# Fitting an antibody to a LytTR family regulator

The surface this antibody covers is a patch of strands and loops, with aromatic and aliphatic side chains set among charged ones. It belongs to a LytTR family transcriptional regulator from Larkinella. All structures and binding effects here are inferred by computation, not observed in experiments.

Target, possibly a single domain: MLIPSSSSSGSVTSDSVLQLYFRGSRQHVFQSSDLVCLQGDGNYTWLHWRDHPSIIMPKTLKQLAGILPAESFARVHRNSIVNCQYVERVERLKTGLGAIHLKNGMVVPISRRRWELIYDLLRNA

Starting antibody Fv: VH: QVQLVQSGAEVKKPGASVKVSCKAFGYTFTDYLMHWVRQAPGQGLEWVGWIYPDDGFTRYAQKFQGRVTMTRDTSISTAYMELSRLRSDDTAVYYCARSTMLNPGIFDSWGQGTMVTVSS VL: DIQMTQSPSSVSASVGDRVTIACQASQYINNYVNWYQQRPGKAPQLLIYAASNLQSGVPSRFSGSGSGTDFTLTINSLQPEDFATYYCQQYKGTTFTFGGGTKLEIK

Structure prediction before any mutation:
Amino acid sequence: MLIPSSSSSGSVTSDSVLQLYFRGSRQHVFQSSDLVCLQGDGNYTWLHWRDHPSIIMPKTLKQLAGILPAESFARVHRNSIVNCQYVERVERLKTGLGAIHLKNGMVVPISRRRWELIYDLLRNA
Amino acid sequence: QVQLVQSGAEVKKPGASVKVSCKAFGYTFTDYLMHWVRQAPGQGLEWVGWIYPDDGFTRYAQKFQGRVTMTRDTSISTAYMELSRLRSDDTAVYYCARSTMLNPGIFDSWGQGTMVTVSS
Amino acid sequence: DIQMTQSPSSVSASVGDRVTIACQASQYINNYVNWYQQRPGKAPQLLIYAASNLQSGVPSRFSGSGSGTDFTLTINSLQPEDFATYYCQQYKGTTFTFGGGTKLEIK
């Protein structure tokens, strides 16, 4: 996943403009700081927003990851990218799998392969 | 102006299948999602699923997984819903409705409905 | 799935009356609620989206309000064509559920 650079300190925000194209509609502009979570669904991706209903995009999770600010978003599962600013807590489930609880109430699994990376990332933030 | 025109009423026996059509007019068929929503006599509305006509990708409500198939023919701007292994509680009016992908849950135009009656 | 509970299930009213219909979600859905009108023998029609925005062509006597879990459709000064069944519907996530409906009848 390519992670666009943006400032993590000083007077510069990690927010960036997302220009999304929808057939049957004009291009729409969103802020990356409002995007809570992305979940892949085949060749489609659900975008879950703070202040907008979920949107379905005919783009893969990989394609969308390429336009996100690198410091703010983390791929936690084959099918999921989360905005680190919306992580409320991380837990190990009774099954032994990891889960991320987001501030919007969503619970997203963490793949076994990514557990250590994600845990270290969130602990050191 | 947007118009969705559905196929005529169907009477089926339990165990059979039914295929309902929905022809779109007045807009680019492949630019919008097409949903199916049903309504049993005297009852409320129940979402069945959607298809994106451009590539045929579908999502179904869990209740209908394994019994519903949604397809389309883009050459005639027509969406189809097929429901198999019919039972009496599938008796309903079946509506097609469209939405944008930006707001996939806002059903801004509806077909006139197709009555499907399942009886012995 | 998010349950939507409508009340009342029916209401009798006269032309000119003000009617209020309620809808409650089983969990927080912000303002992601639509209202539909269904006249007898007809398909539903979108009245209001995002809790309070009137769809194009809908008379101003219709209004919607609410946020979170509690939502209201109000019809000011009922007209003869308003006697119909009204449905709320949530669209917060990836599945869409409707309330049970409220039938508005002539008194």
């Amino acid at each position: 996943m390519l992670i666009p650079s943006s400032s993590s300190s000083g007077s510069v925000t990690s927010d960036s403009v997302l220009q999304l194209y929808f057939r049957g509609s004009r291009q729409h502009v969103f802020q990356s700081s409002d995007l809570v979570c992305l979940q892949g669904d085949g060749n489609y991706t659900w975008l879950h927003w703070r202040d907008h209903p979920s949107i379905i995009m005919p783009k893969t999770l990989k394609q969308l990851a390429g336009i996100l600010p690198a410091e703010s978003f983390a791929r936690v599962h084959r099918n999921s990218i989360v905005n680190c600013q919306y992580v409320e807590r991380v837990e190990r489930l009774k099954t032994g799998l990891g889960a991320i609880h987001l501030k919007n109430g969503m619970v997203v699994p963490i793949s076994r392969r990514r557990w250590e990376l994600i845990y270290d990332l969130l602990r050191n933030a | 102006q947007v118009q969705l025109v559905q196929s005529g009423a169907e009477v089926k026996k339990p165990g059979a299948s039914v295929k309902v059509s929905c022809k779109a007019f007045g807009y680019t068929f492949t630019d919008y999602l097409m949903h199916w929503v049903r309504q049993a006599p005297g009852q409320g509305l129940e979402w069945v699923g959607w298809i994106y006509p451009d590539d045929g990708f579908t999502r179904y409500a869990q209740k209908f997984q394994g019994r519903v198939t949604m397809t389309r023919d883009t050459s005639i701007s027509t969406a189809y819903m097929e429901l198999s292994r019919l039972r009496s509680d599938d008796t309903a009016v079946y509506y097609c409705a469209r939405s944008t992908m930006l707001n996939p849950g806002i059903f801004d135009s509806w077909g006139q409905g197709t009555m499907v009656t399942v009886s012995s | 799935d998010i349950q939507m509970t409508q009340s009342p299930s029916s209401v009798s009213a006269s032309v000119g009356d003000r009617v209020t219909i309620a809808c409650q979600a089983s969990q927080y859905i912000n303002n992601y609620v639509n209202w539909y009108q269904q006249r007898p023998g007809k398909a539903p029609q979108l009245l209001i989206y995002a809790a309070s925005n009137l769809q194009s062509g809908v008379p101003s006597r219709f209004s919607g309000s609410g946020s979170g879990t509690d939502f209201t459709l109000t019809i000011n000064s009922l007209q003869p064509e308003d006697f119909a069944t009204y449905y709320c519907q949530q669209y917060k996530g990836t599945t869409f559920t409707f309330g049970g409906g409220t039938k508005l009848e002539i008194k």

The prefixes H: and L: mark the antibody's heavy and light chains, each numbered sequentially, and unprefixed residues are the target's. Each mutant is made from and compared with the parent sequence, the best design so far.

## H:Leu102→Ile

Q: Does it matter whether this CDR-H3 residue is leucine or isoleucine?

A: Predicted binding is essentially unchanged. Both isomers nestle against Phe22, His28, Phe30 and Ile55, although isoleucine gives up His52. This largely hydrophobic patch seems to accept either shape, and the parent sequence stays.

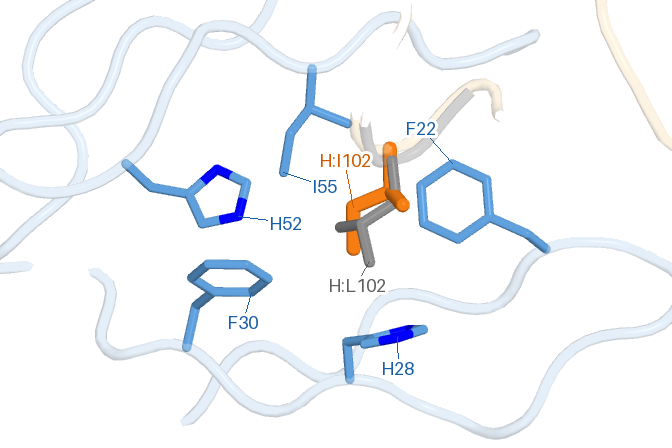
H:Leu102→Ile among Phe22, His28, Phe30, His52 and Ile55, with the old side chain gray, the new orange and target residues blue. Each close-up shows one of several predicted models, with close polar atoms joined by dashes; only those that persist from model to model count as bonds in the text.

## H:Tyr52→Phe

Q: What happens when this CDR-H2 tyrosine loses its hydroxyl?

A: The mutation is computed to be roughly neutral and is not kept. Either ring rests on Tyr44, suggesting that the hydroxyl adds little.

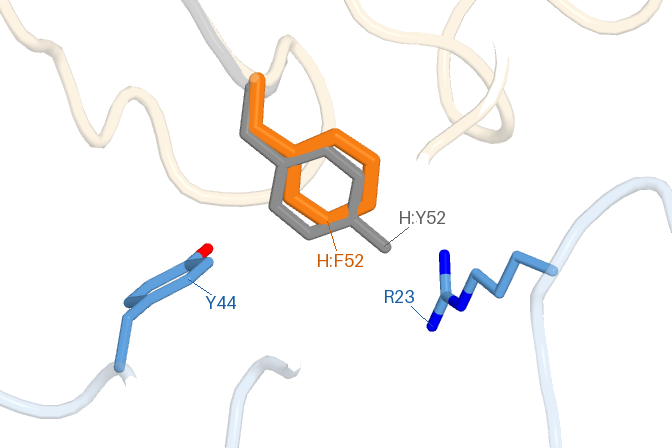
H:Tyr52→Phe beside Arg23 and Tyr44.

## H:Tyr52→Phe + H:Phe57→Tyr + L:Thr94→Ser

Q: What if two CDR-H2 rings trade places while a CDR-L3 threonine becomes serine?

A: Predicted binding stays about level, so the parent sequence stands. H:Tyr57 gains hydrogen bonds to the side chain and backbone of Asp41, both rings still meet Tyr44, and L:Ser94 still meets Trp46. New hydrogen bonds need not bring a net gain, perhaps because they replace bonds to water.

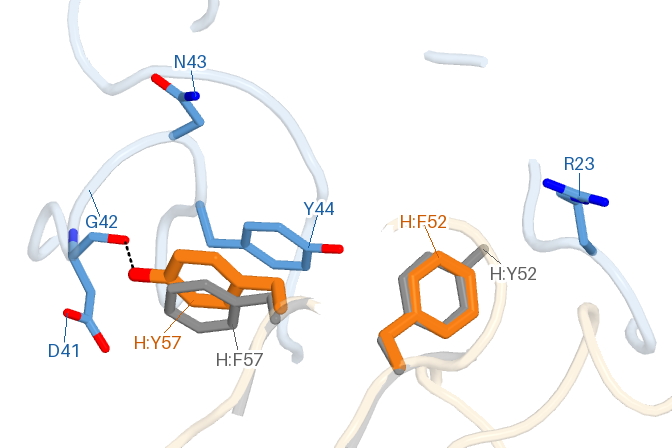
H:Phe57→Tyr + H:Tyr52→Phe near Arg23, Asp41 and Tyr44.

## H:Phe57→Tyr + H:Met101→Leu + H:Leu102→Ile

Q: How does that tyrosine fare alongside leucine and isoleucine in CDR-H3?

A: The combination is predicted to boost binding and becomes the parent sequence. H:Leu101 keeps methionine's contacts with Ile56 and Pro58, exchanges Tyr44 for Phe22, and forms a main-chain hydrogen bond with Ile56. H:Tyr57 again bonds to Asp41, and H:Ile102 occupies the hydrophobic patch. The less flexible leucine may help seat the loop, but it is never tested alone, so credit belongs to the set.

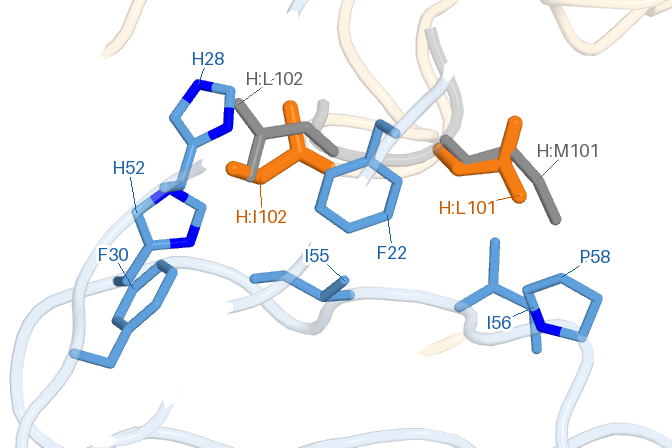
H:Leu102→Ile + H:Met101→Leu with Phe22, Phe30, Ile55, Ile56 and Pro58.

## H:Pro104→Phe + L:Asn30→Phe + L:Thr94→Val

Q: What do two phenylalanines and a valine do?

A: Predicted binding is sharply reduced. In the parent sequence, H:Pro104 of CDR-H3 lies against Trp46 and Ile56, L:Thr94 also meets Trp46, and L:Asn30 of CDR-L1 grazes Arg50. The mutant cannot be placed reliably on the target, so crowding around Trp46 is only a guess.

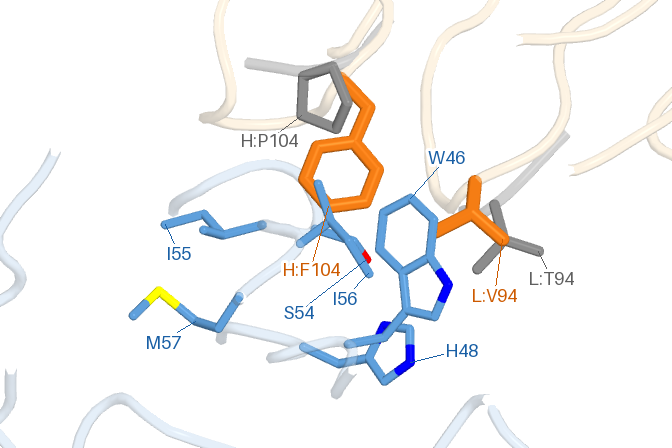
H:Pro104→Phe + L:Thr94→Val laid onto the parent sequence's pose, near Trp46, His48 and Ile56.

## H:Asp31→Ala + L:Gly93→Glu

Q: What follows from removing an acid in CDR-H1 and adding one in CDR-L3?

A: The pair is computed to be strongly unfavorable. Alanine cannot make the salt bridge that H:Asp31 forms with Arg23, and glutamate adds bulk and charge where glycine skims Trp46 and Ser54. No dependable model of the complex emerges, and the two effects cannot be separated.

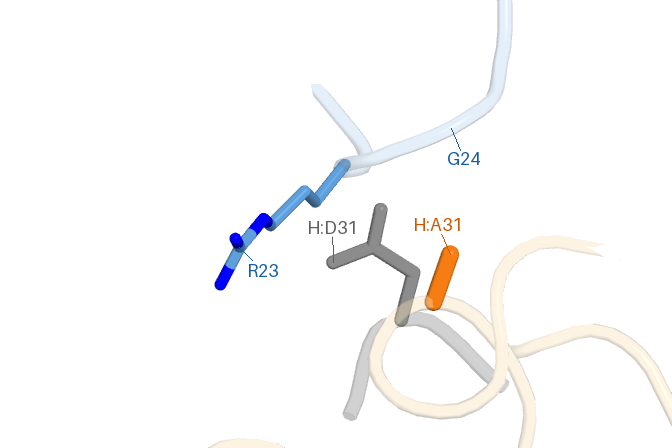
H:Asp31→Ala beside Arg23 and Gly24.

## H:Asn103→Tyr

Q: How does tyrosine compare with asparagine in CDR-H3?

A: Predicted binding is improved, and the mutation is carried forward. Asparagine hardly reaches His52 and Pro53, whereas tyrosine lies against both and hydrogen-bonds to His52. This lone mutation earns the credit, probably because a broad ring with a polar tip suits a histidine and proline surface.

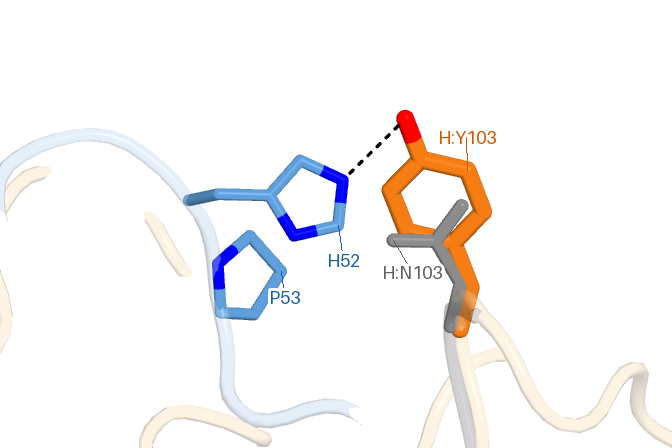
H:Asn103→Tyr beside His52 and Pro53.

## H:Tyr103→Phe + L:Tyr91→Asp

Q: What if that tyrosine becomes phenylalanine, and one in CDR-L3 becomes aspartate?

A: This is predicted to diminish binding. H:Phe103 retains the ring contacts but cannot hydrogen-bond to His52. L:Asp91 largely withdraws from Pro53, and neighboring L:Lys92 loses its main-chain bond with Ser54. Either mutation could loosen the hold on this target loop.

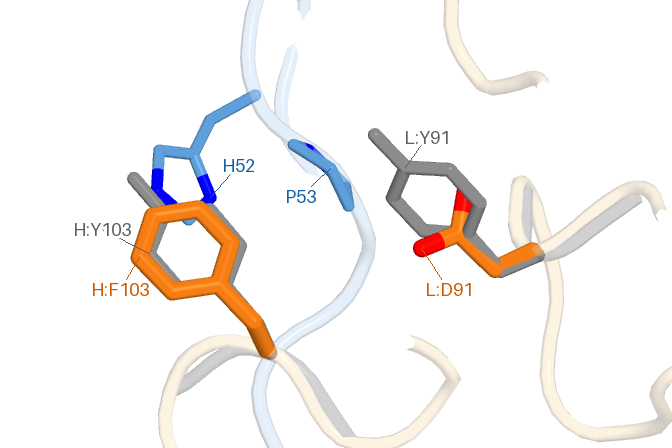
H:Tyr103→Phe + L:Tyr91→Asp around His52 and Pro53.

## H:Leu33→Thr + L:Gly93→Asp + L:Thr94→Ser

Q: How do more polar residues in CDR-H1 and CDR-L3 perform?

A: Predicted binding is greatly reduced. H:Thr33 loses leucine's faint contact with Ile56, and L:Asp93 finds no lasting partner, though L:Ser94 stays on Trp46. Elsewhere, hydrogen bonds vanish between H:Tyr57 and the Asp41 backbone, H:Leu101 and Ile56, and H:Tyr103 and His52, suggesting a shift across the interface.

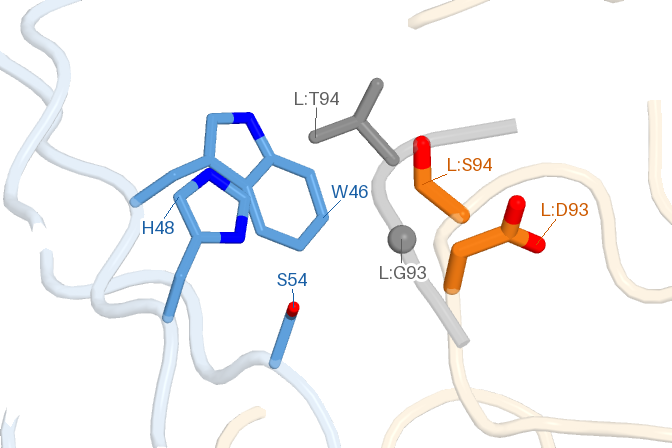
L:Thr94→Ser + L:Gly93→Asp near Trp46, His48 and Ser54.

## H:Asp54→Glu + H:Tyr103→Asn

Q: What comes of lengthening a CDR-H2 acid while restoring the CDR-H3 asparagine?

A: The mutant is computed to be highly unfavorable. H:Glu54 preserves the salt bridge to Arg23, but H:Asn103 surrenders the hydrogen bond to His52 and most of the contact with His52 and Pro53. That fits the earlier benefit of tyrosine alone, although the longer acid may also contribute.

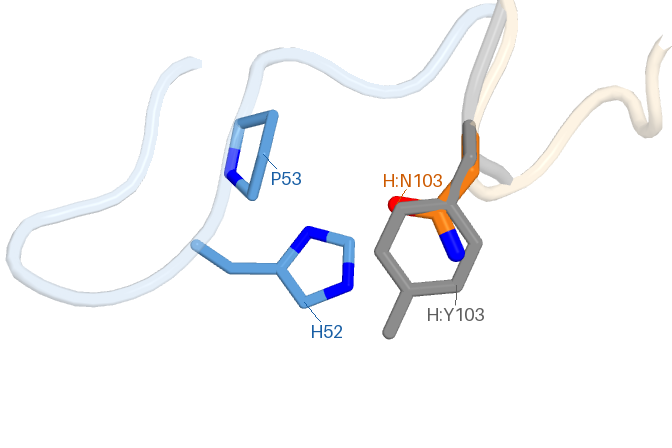
H:Tyr103→Asn beside His52 and Pro53.

## H:Asp31→Ser + H:Leu101→Tyr + L:Tyr32→Phe

Q: What about serine in CDR-H1, tyrosine in CDR-H3 and phenylalanine in CDR-L1?

A: Together they are predicted to diminish binding. H:Ser31 drops the Arg23 salt bridge. H:Tyr101, possibly too bulky, keeps Phe22 but loses Ile56 and Pro58. L:Phe32 still covers His52 and Pro53 and adds Asp51, yet lacks the hydroxyl that bonds to the His52 backbone. Any of these losses could matter.

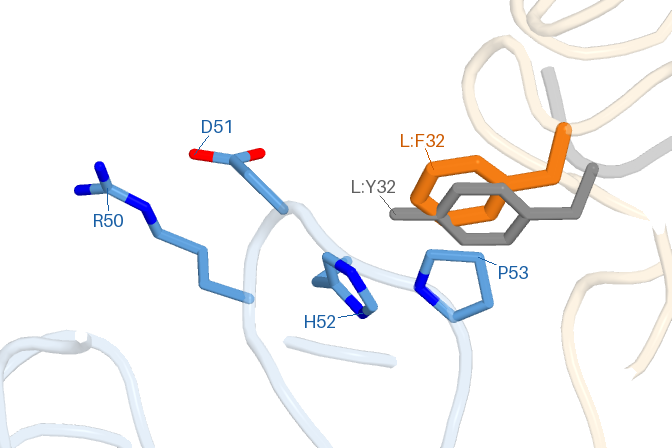
L:Tyr32→Phe with Arg50, Asp51, His52 and Pro53.

## H:Asp31→Thr + H:Tyr52→Phe

Q: What does threonine in CDR-H1 do when paired with the CDR-H2 phenylalanine?

A: The pair is computed to be favorable, and both enter the parent sequence. H:Thr31 leans on Arg23 without a salt bridge, so that charge pair appears dispensable. H:Phe52 now reaches Pro58 as well as Tyr44. Phenylalanine alone is neutral in the starting antibody, so the gain may depend on threonine or on the intervening mutations.

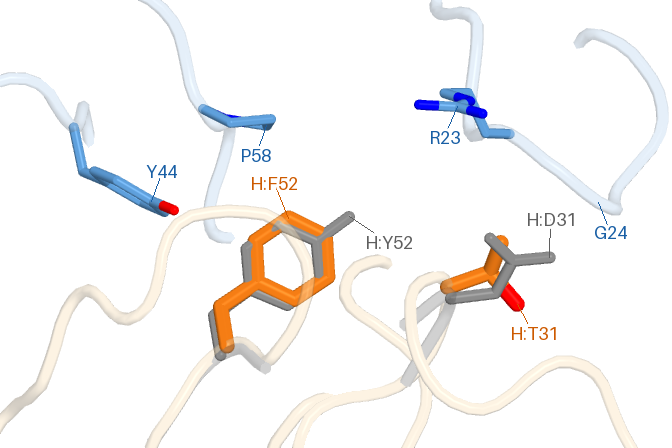
H:Tyr52→Phe + H:Asp31→Thr with Arg23, Gly24, Tyr44 and Pro58.

## L:Gly93→Lys

Q: What happens when the CDR-L3 glycine becomes lysine?

A: Predicted binding is steeply reduced. Glycine brushes Trp46 and Ser54, but lysine settles on nothing. Meanwhile H:Phe52 leaves Pro58, and H:Leu101 loses its main-chain bond with Ile56. With these neighbors, the loop may be unable to house a long side chain without disturbing the fit.

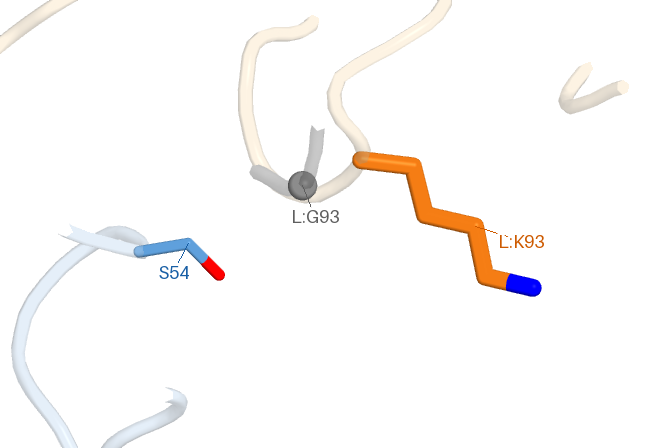
L:Gly93→Lys near Ser54.

## H:Gly56→Ser + L:Tyr91→His + L:Lys92→Tyr + L:Gly93→Lys

Q: And if that lysine comes with histidine and tyrosine before it, plus serine in CDR-H2?

A: This set is predicted to boost binding, and all four are kept. L:Lys93 now lies against His48 and Met106. L:Tyr92 bonds to the Asn104 backbone, replacing its predecessor's bonds to Ser54, while L:His91 holds Pro53. H:Ser56, like the glycine, has no stable target contact.

Release from Ser54 may let the loop direct lysine toward new surface, although no mutant tests this. A mutation's effect can reverse with its company.

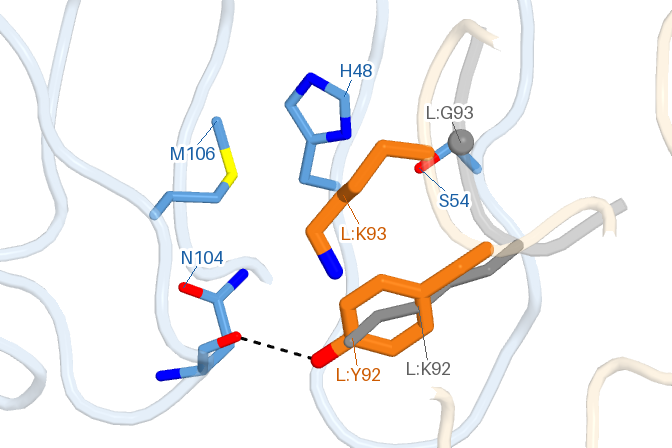
L:Gly93→Lys + L:Lys92→Tyr with His48, Ser54, Asn104 and Met106.

## H:Thr30→Glu + H:Leu101→Tyr + H:Tyr103→Asn + L:Asn30→Glu

Q: How do glutamates in both CDR1 loops combine with tyrosine and asparagine in CDR-H3?

A: They are computed to be very unfavorable. In the parent sequence, H:Thr30 hydrogen-bonds to Arg23, H:Leu101 to Ile56 and H:Tyr103 to His52, while L:Asn30 just reaches Arg50. The mutant's placement is too uncertain to read new contacts, though both CDR-H3 mutations also appear in earlier unfavorable mutants.

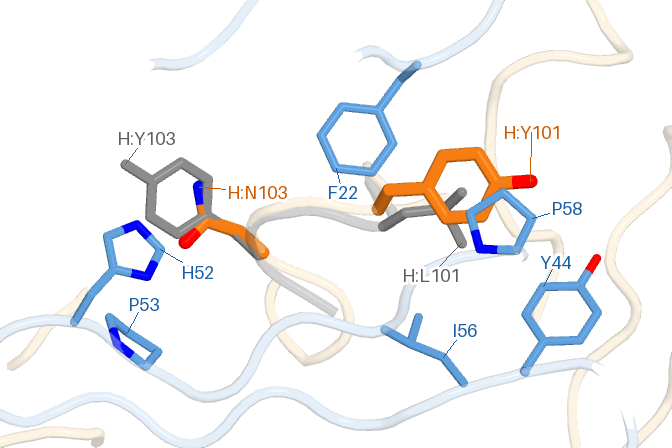
H:Leu101→Tyr + H:Tyr103→Asn with Phe22, His52, Pro53, Ile56 and Pro58.

## H:Arg59→Lys + H:Leu101→His + L:Tyr92→Leu + L:Phe96→Asn

Q: What results from changing CDR-H2, CDR-H3 and CDR-L3 in these ways at once?

A: Predicted binding is much reduced, and no trustworthy arrangement of the complex emerges. The parent sequence uses H:Arg59 to pair with Asp41 and lean on Trp46, H:Leu101 to meet Phe22, Ile56 and Pro58, and L:Tyr92 to bond to Asn104, with L:Phe96 grazing Trp46. Polar histidine may suit leucine's nonpolar site poorly, but the cause remains unresolved.

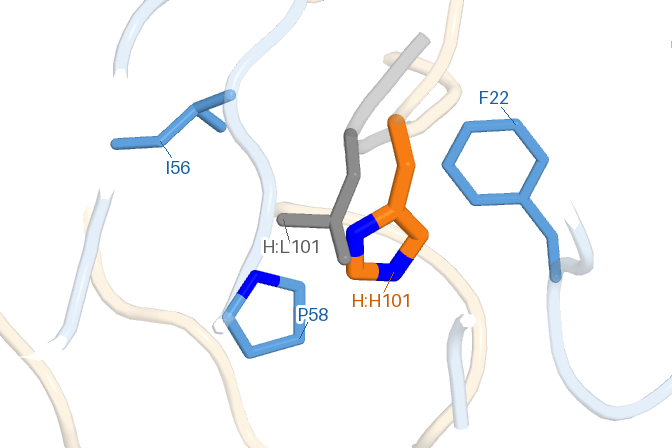
H:Leu101→His among Phe22, Ile56 and Pro58.

## What this target wants

The best design carries H:Asp31→Thr + H:Tyr52→Phe + H:Gly56→Ser + H:Phe57→Tyr + H:Met101→Leu + H:Leu102→Ile + H:Asn103→Tyr + L:Tyr91→His + L:Lys92→Tyr + L:Gly93→Lys. Its predicted binding is greatly improved over the start, and its interface is modelled with confidence.

Final sequence: VH: QVQLVQSGAEVKKPGASVKVSCKAFGYTFTTYLMHWVRQAPGQGLEWVGWIFPDDSYTRYAQKFQGRVTMTRDTSISTAYMELSRLRSDDTAVYYCARSTLIYPGIFDSWGQGTMVTVSS VL: DIQMTQSPSSVSASVGDRVTIACQASQYINNYVNWYQQRPGKAPQLLIYAASNLQSGVPSRFSGSGSGTDFTLTINSLQPEDFATYYCQQHYKTTFTFGGGTKLEIK

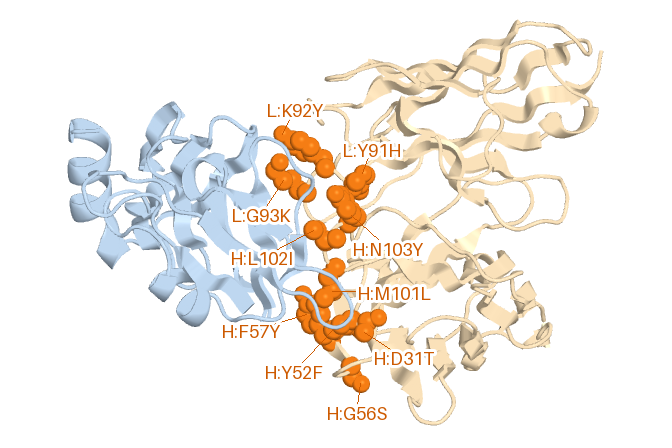
The whole final complex, with the target pale blue, the antibody pale orange and side chains that differ from the start as orange spheres.

The predictions favor a compact hydrophobic CDR-H3: leucine at H:101 against Phe22, Ile56 and Pro58, leucine or isoleucine at H:102, and proline retained at H:104 beside Trp46. The clearest single preference is tyrosine at H:103, which joins L:Tyr32 in offering a ring and a hydroxyl to the His52 and Pro53 loop.

Around this core, they favor aromatics at H:52 and H:57 for Tyr44, H:Asp54 and H:Thr30 for Arg23, and H:Arg59 opposite Asp41. In CDR-L3, they favor a ring at L:91, and lysine at L:93 only with its accompanying mutations.

They disfavor a return to asparagine at H:103 and charged residues at L:93 while L:91 and L:92 remain unchanged. Tyrosine or histidine at H:101, phenylalanine at H:104 and aspartate at L:91 also look best avoided, though each is seen only in combination.